Designing a minibinder against a Pseudomonas methyl-accepting chemotaxis protein

The surface to be covered is long and mostly helical, with leucines, isoleucines and valines lying among histidines and charged side chains. It belongs to a methyl-accepting chemotaxis protein from Pseudomonas, possibly just one domain of it, and the binder is an 88-residue protein with three helices. All structures and binding effects here are model predictions, and experiments might show something different.

Target sequence: MERLKQQTRKAFSTMETLLSIKSDLVRTADHLEKLSQAMSGHARFMEARASSQSEIDVTAHIRSINVVADELRAVAAKIDDIGGASFSST

Starting binder: SFNEFFKILLPKDVANLFKAKQLLKILKKEYKDNKEAKELIELIINLISKAAKELIKILEKYAEILKELPPEEREKIIKKIIEDIFGN

Computed backbone of the complex, before any changes:
Amino acid sequence: MERLKQQTRKAFSTMETLLSIKSDLVRTADHLEKLSQAMSGHARFMEARASSQSEIDVTAHIRSINVVADELRAVAAKIDDIGGASFSST
Amino acid sequence: SFNEFFKILLPKDVANLFKAKQLLKILKKEYKDNKEAKELIELIINLISKAAKELIKILEKYAEILKELPPEEREKIIKKIIEDIFGN
Repeated sequence: MERLKQQTRKAFSTMETLLSIKSDLVRTADHLEKLSQAMSGHARFMEARASSQSEIDVTAHIRSINVVADELRAVAAKIDDIGGASFSST
Repeated sequence: SFNEFFKILLPKDVANLFKAKQLLKILKKEYKDNKEAKELIELIINLISKAAKELIKILEKYAEILKELPPEEREKIIKKIIEDIFGN
């Protein structure tokens, strides 16, 4: 009885931790997408001012931000796989 | 400077990536006898580390681009970005 209660509390604590991590990753990805949108809105202004840095460099940085956002979302999806694996041996 | 850029744009998000990494290291120790869970946690730690390094490089490069602008233009752009990201 006590061992079953302890195992149940550990499973809930693990699930709460994984959900918190997943939530933080998704929120970070959302912020990066907003940064990408803000940079895209300013790209023509920035490229006109930074003539020694090509317009390609600003666009490449915008793409890199979107890649990181997509990577964070992919990691968030893999968090569900940990939940399945961690409970499979109980 | 780079530190000022980090403090303004994404200070909490970078810290959250490192926090997530530390929590997963603790979880990996708790599940050391479950090889499948341990290996998945290690993979996710490595992917978060890669994403955090890429994010830091992006922010450093963006700070370098901003330094080439006149200071008053740089401050206007930084303020606008902060409002877009953190404003509702």

Every replacement is made in the binder. Each mutant is built on, and compared with, the running best, which at first is the starting design.

1. Is predicted binding gained or reduced with D13E/I58Y? Neither, so the starting design stays. Binder E13 keeps the aspartate's hydrogen bond to target H31 but loses T28. Binder I58 rests against target S64 and I65, whereas the tyrosine meets target M39, V58 and I62 and hydrogen-bonds to the M39 backbone. The binder also sits differently, so these new contacts belong to another arrangement that does no better.

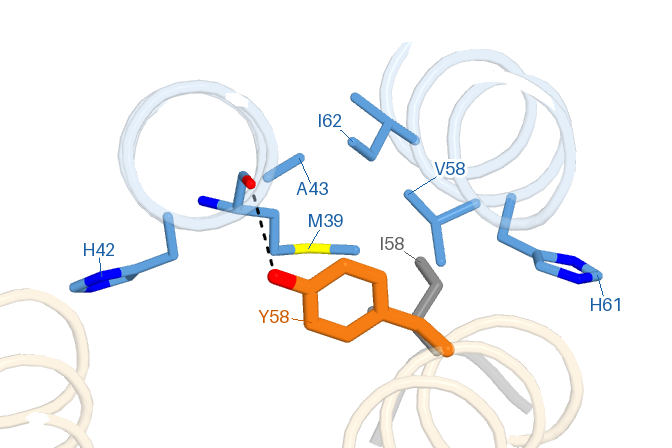
I58Y near target M39, V58 and I62, with the old binder overlaid on the new pose; in the close-ups, old side chains are gray, new ones orange and target residues blue. The close-ups each come from a single predicted structure, whose polar contacts are dashed; the text follows the consensus of the predictions, so the two can differ.

2. What is the modelled verdict on E30R? Neutral, and it is not kept. Both residues hydrogen-bond to target K10 through their backbone, and the arginine also leans against that lysine. A backbone bond can survive a reversal of side-chain charge, which may explain the indifference.

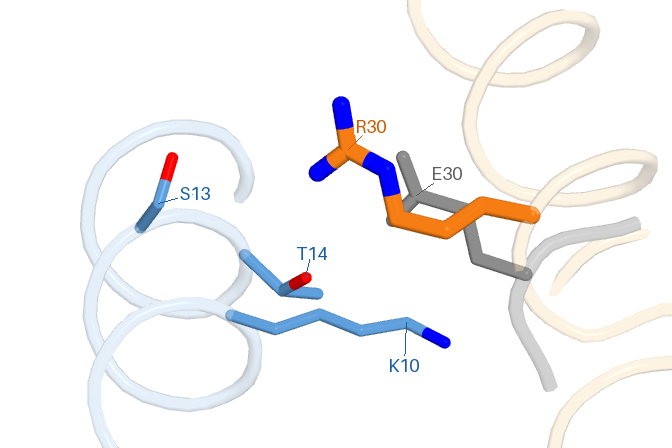
E30R with target K10, S13 and T14.

3. Which is predicted to bind more strongly, L10I/I41R or the running best? The running best, by a wide margin. Binder L10 only grazes target L35, and binder I41 lies against target I82. The mutant cannot be placed reliably on the target, so it has no contacts to interpret. A long, charged arginine at a hydrophobic contact is a plausible cause, but neither replacement is tested alone.

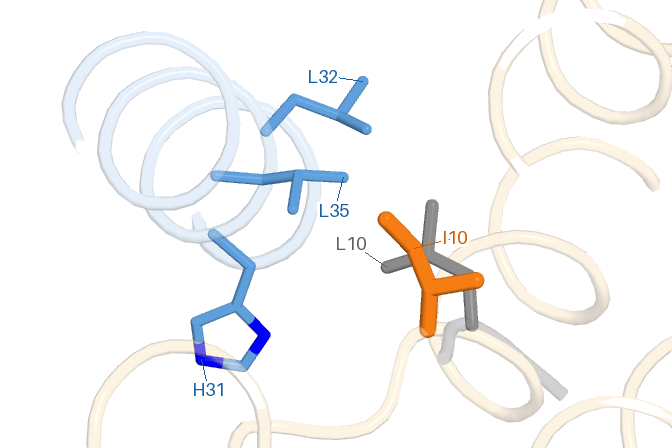
L10I with target H31, L32 and L35.

4. How does E36Q stack up against the running best in predicted binding? Roughly level, so it is set aside. Glutamate and glutamine in this helix 2 position both touch target A85. An alanine side chain offers no partner for a charge, so losing the charge probably matters little.

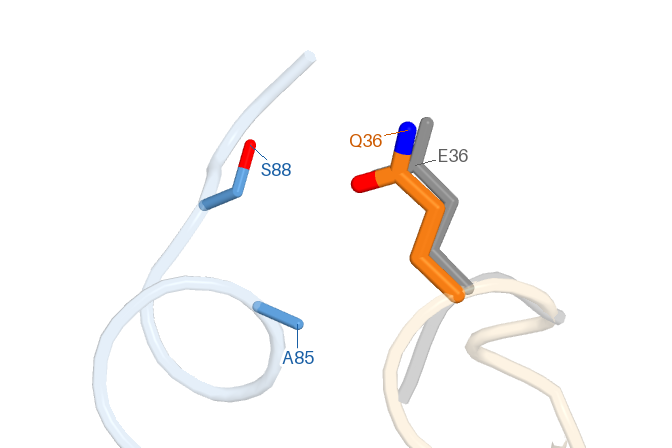
E36Q with target A85 and S88.

5. Does I85V raise or lower computed binding? Neither, and isoleucine stays. In helix 3, binder I85 touches target H31, while the smaller valine touches H31, K34 and L35. Binder E73 and F86 also pick up target F45 and H31, respectively. A longer roll of contacts need not mean a better design.

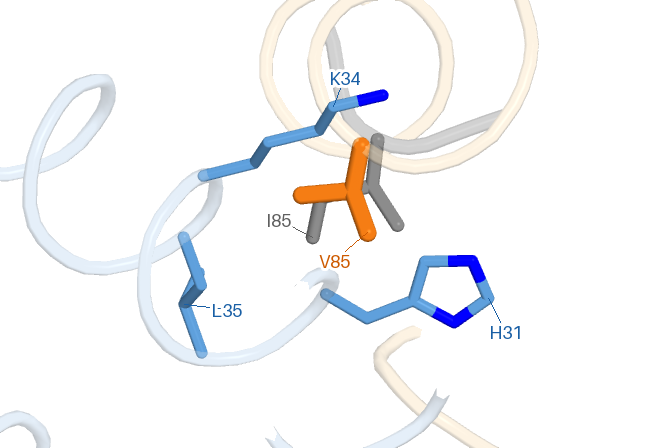
I85V with target H31, K34 and L35.

6. What verdict do the predictions give on A37D/I77T? Beneficial, and this becomes the running best. Binder A37 sits against target A85 and S86, whereas the aspartate hydrogen-bonds to the backbone of G83, in a short target loop. Such loops can leave backbone groups free for a polar partner. Binder I77 only brushes target F45 and M46, and the threonine has no consistent contact here. Elsewhere, binder E30 gains a salt bridge to target K10 and binder Y31 reaches target I82, while binder Y31 and N34 lose hydrogen bonds. The credit belongs to the pair.

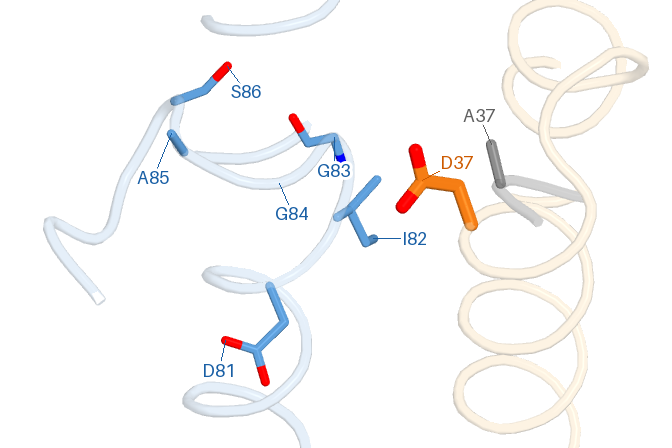
A37D with target I82, G83, A85 and S86.

7. Of A51H and the running best, which is expected to bind more strongly? The mutant, which takes over as the running best. In the middle of helix 2, alanine touches only target L72. Histidine keeps that contact, lies against target E71 and hydrogen-bonds to it. The ring seems well suited to a spot where a hydrophobic side chain adjoins an acid, since it can serve both.

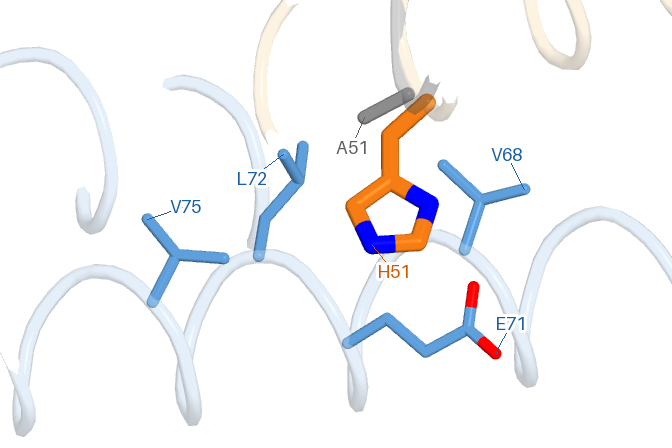
A51H with target V68, E71, L72 and V75.

8. Where does T77I/D84E stand in modelled binding? About level with the running best, so it is dropped. Binder T77 now touches target H42, and so does the restored isoleucine. Binder D84 hardly reaches target K34 and A38, while the longer glutamate lies against both and Q37. The tolerated return of isoleucine hints that D37 drove the earlier gain, though D84E clouds the comparison.

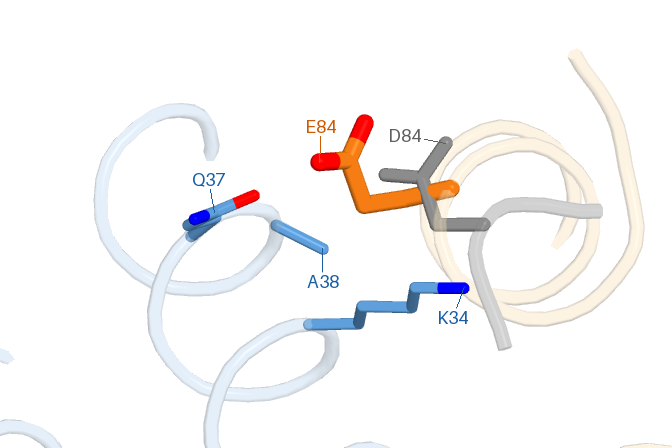
D84E with target K34, Q37 and A38.

9. Is binding predicted to be gained or reduced with L43E? Reduced, so leucine stays. Binder L43 has no lasting target contact in the running best, and the glutamate forms a salt bridge with target K78. Binder F86 also loses target H31. An exposed ion pair competes with water and may bring little, but the contacts do not clearly explain the decline.

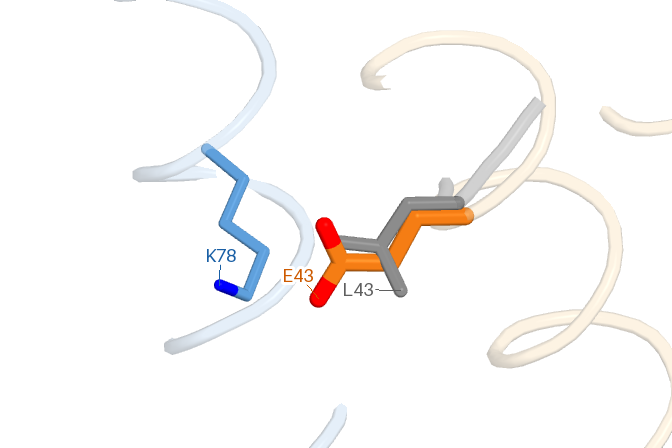
L43E with target K78.

10. And the computed verdict on I85L? Detrimental, and it is discarded. Binder I85 now touches target H31, K34 and L35, and leucine retains only the last two. Binder Y62 also loses its hydrogen bond and contact with target H42. Since valine was tolerated on the starting design, this position may prefer a side chain that branches close to the backbone.

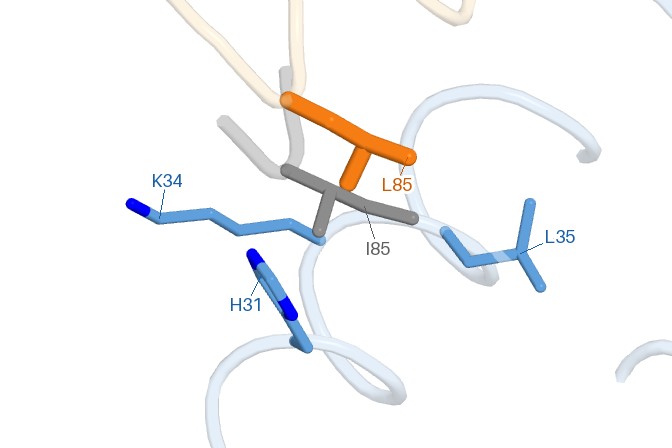
I85L with target H31, K34 and L35.

11. Which ranks higher in predicted binding, I58L or the running best? They look equivalent, so isoleucine remains. Leucine keeps target S64 and I65, adds V68 and H61, and makes a backbone hydrogen bond to H61. Meanwhile binder Y62 trades target H42 for L35, and binder L17 loses target L72. Gains and losses may simply cancel.

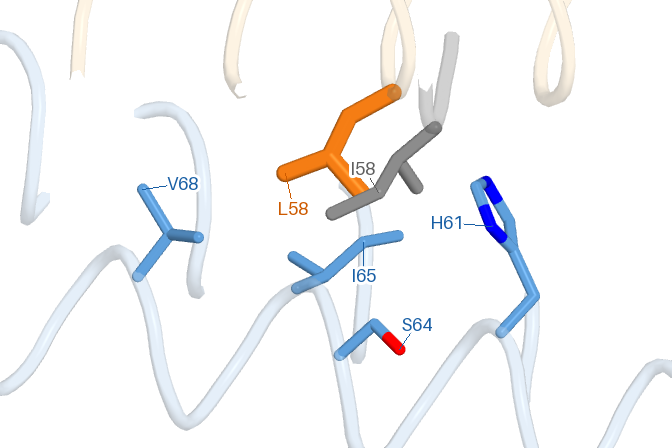
I58L with target H61, S64, I65 and V68.

12. How does L17M/E73W compare on expected binding? It is roughly level with the running best and is not adopted. Binder L17 spans target T28 and L72, and methionine holds only L72. At binder position 73, tryptophan meets target F45 just as glutamate does. Pairing two aromatic rings brings no evident reward in this combination.

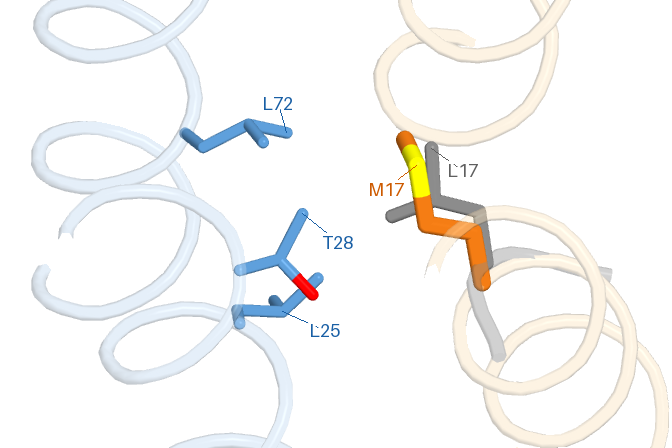
L17M with target L25, T28 and L72.

13. Does L47D strengthen or weaken modelled binding? It weakens it greatly, and leucine stays. Binder L47 lies against target V75 and K78. Aspartate still touches V75 and forms a salt bridge with K78, but it puts a charge beside a hydrophobic side chain. Stripping water from that charge and giving up the leucine's nonpolar surface probably cost far more than the bridge returns.

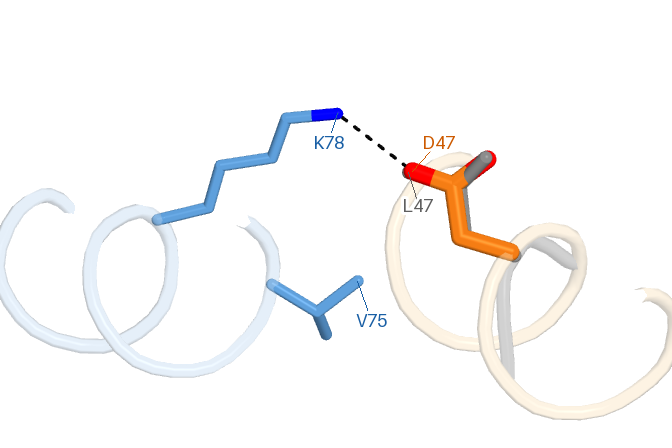
L47D with target V75 and K78.

14. What is the predicted verdict on L66V? Detrimental, so it is left behind. Binder L66 makes only glancing contact with target H42, and valine makes no regular contact. Binder Y62 loses H42 and binder L17 loses target L72, but both losses also occur with the neutral I58L. The cause may instead lie within the binder, since valine is smaller and less suited to a helix.

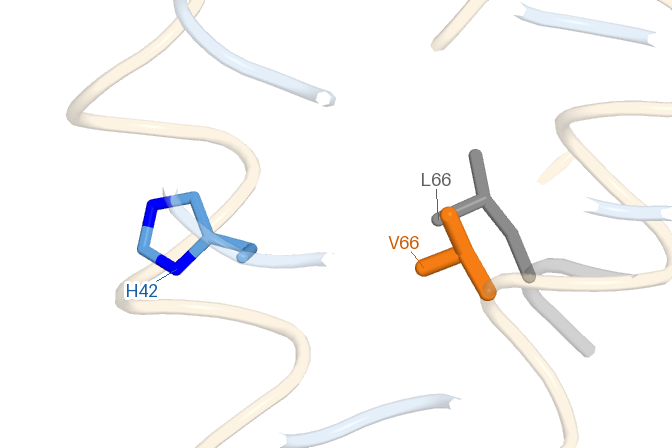
L66V with target H42.

15. Which should bind more strongly according to the model, L27M/I65Q or the running best? The running best, which stays. At binder position 27, methionine preserves the leucine's contacts with target T14, T17 and L18. Binder I65 rests on target D57 and V58, and glutamine exchanges both for a hydrogen bond to target H61. Binder Y62 loses target V58 too. Lost hydrophobic cover is the likelier explanation, although the two replacements are not separated.

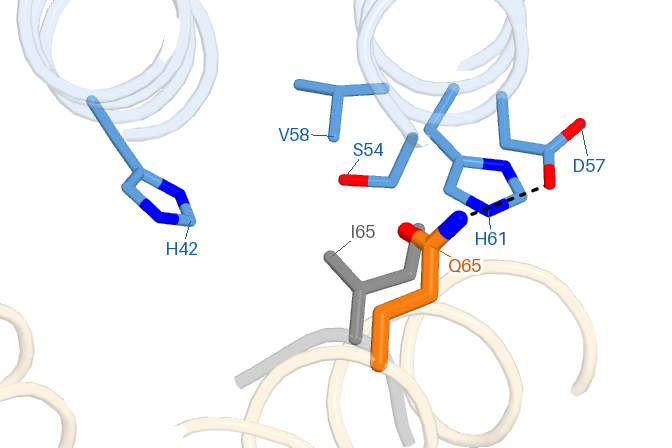
I65Q with target D57, V58 and H61.

16. How does L69K stack up in computed binding? Far behind the running best, so it is rejected. Binder L69, in the loop after helix 2, touches target H42, while lysine goes to target M46. Binder Y62, E73 and I81 lose their packing against target H42, F45 and A38, respectively. The leucine may hold this end of the interface together in a way that a flexible, charged side chain cannot.

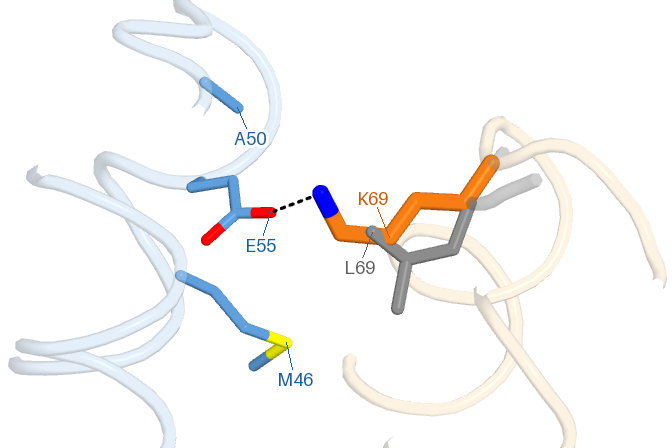
L69K with target M46, A50 and E55, with the old binder overlaid on the new pose.

17. Is expected binding gained or reduced with I41V? Neither, and the running best stands. Valine keeps the isoleucine's contact with target I82, although binder Y31 loses target T14. A slightly smaller hydrophobic residue appears sufficient here, which fits the suspicion that arginine was the trouble in L10I/I41R without proving it.

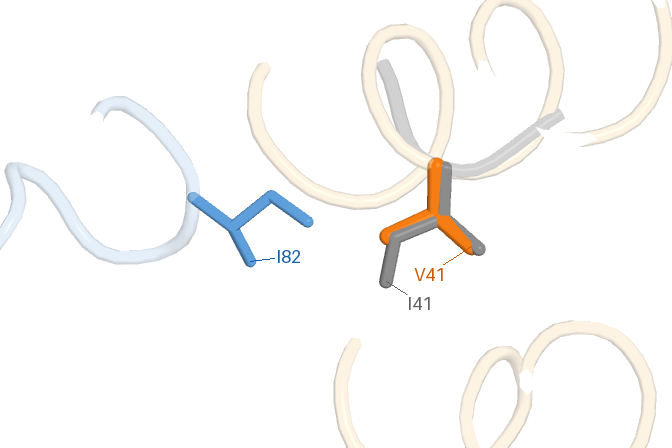
I41V with target I82.

18. What verdict does the model reach on Y31W/E73V? Neutral, so it is not carried forward. Tryptophan spans target T14 and I82 just as binder Y31 does, and valine replaces binder E73 against target F45. With the same partners retained, both positions seem to allow some variety.

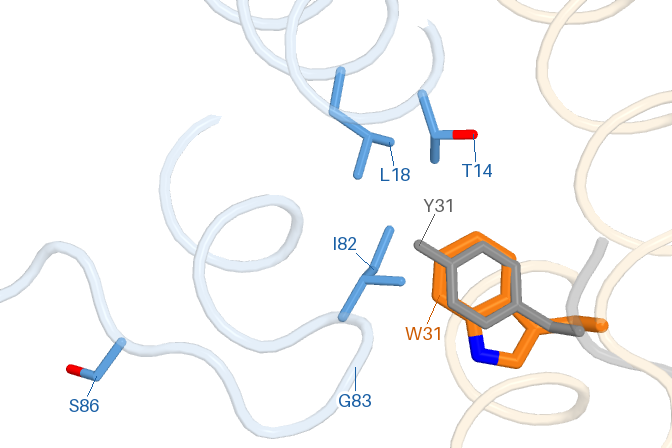
Y31W with target T14, L18 and I82.

The best design overall is the mutant from trial 7, which carries A37D/A51H/I77T. It is predicted to bind far better than the starting design, and its interface is modelled with confidence.

Final binder: SFNEFFKILLPKDVANLFKAKQLLKILKKEYKDNKEDKELIELIINLISKHAKELIKILEKYAEILKELPPEEREKTIKKIIEDIFGN

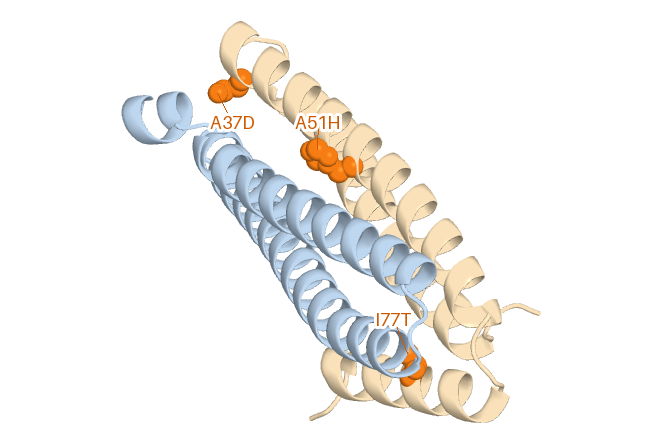
The final complex, with the target pale blue, the binder pale orange and the side chains that differ from the start as orange spheres.

So what does this target want? The predictions favor a long hydrophobic face. Binder L17, A20, L23, L24 and L27 cover target L18, I21, L72 and nearby threonines. Binder L40, I41, I44, L47, I48 and L55 cover target L25, L32, V75, I79 and I82. Further along, binder I58, Y62, I65 and L69 meet target M39, H42, V58 and I65, while binder I81 and I85 cover target L35. Many of these are never varied, so their role is inferred from contacts.

Around that face, the predictions favor polar groups that add a bond without displacing a large hydrophobic residue. Histidine at binder position 51, reaching target E71 and L72, is the clearest case. Aspartate at 37, bonding to the target G83 backbone, is a likely second, though it arrives together with T77. Binder positions 30, 36 and 73 appear permissive, 41 accepts valine and 58 accepts leucine.

The predictions also favor keeping leucine at binder positions 43, 47, 66 and 69, isoleucine or valine at 85, and probably isoleucine at 65. Above all, they argue against charge at 47 or 69, and against giving up a leucine for a salt bridge to target K78.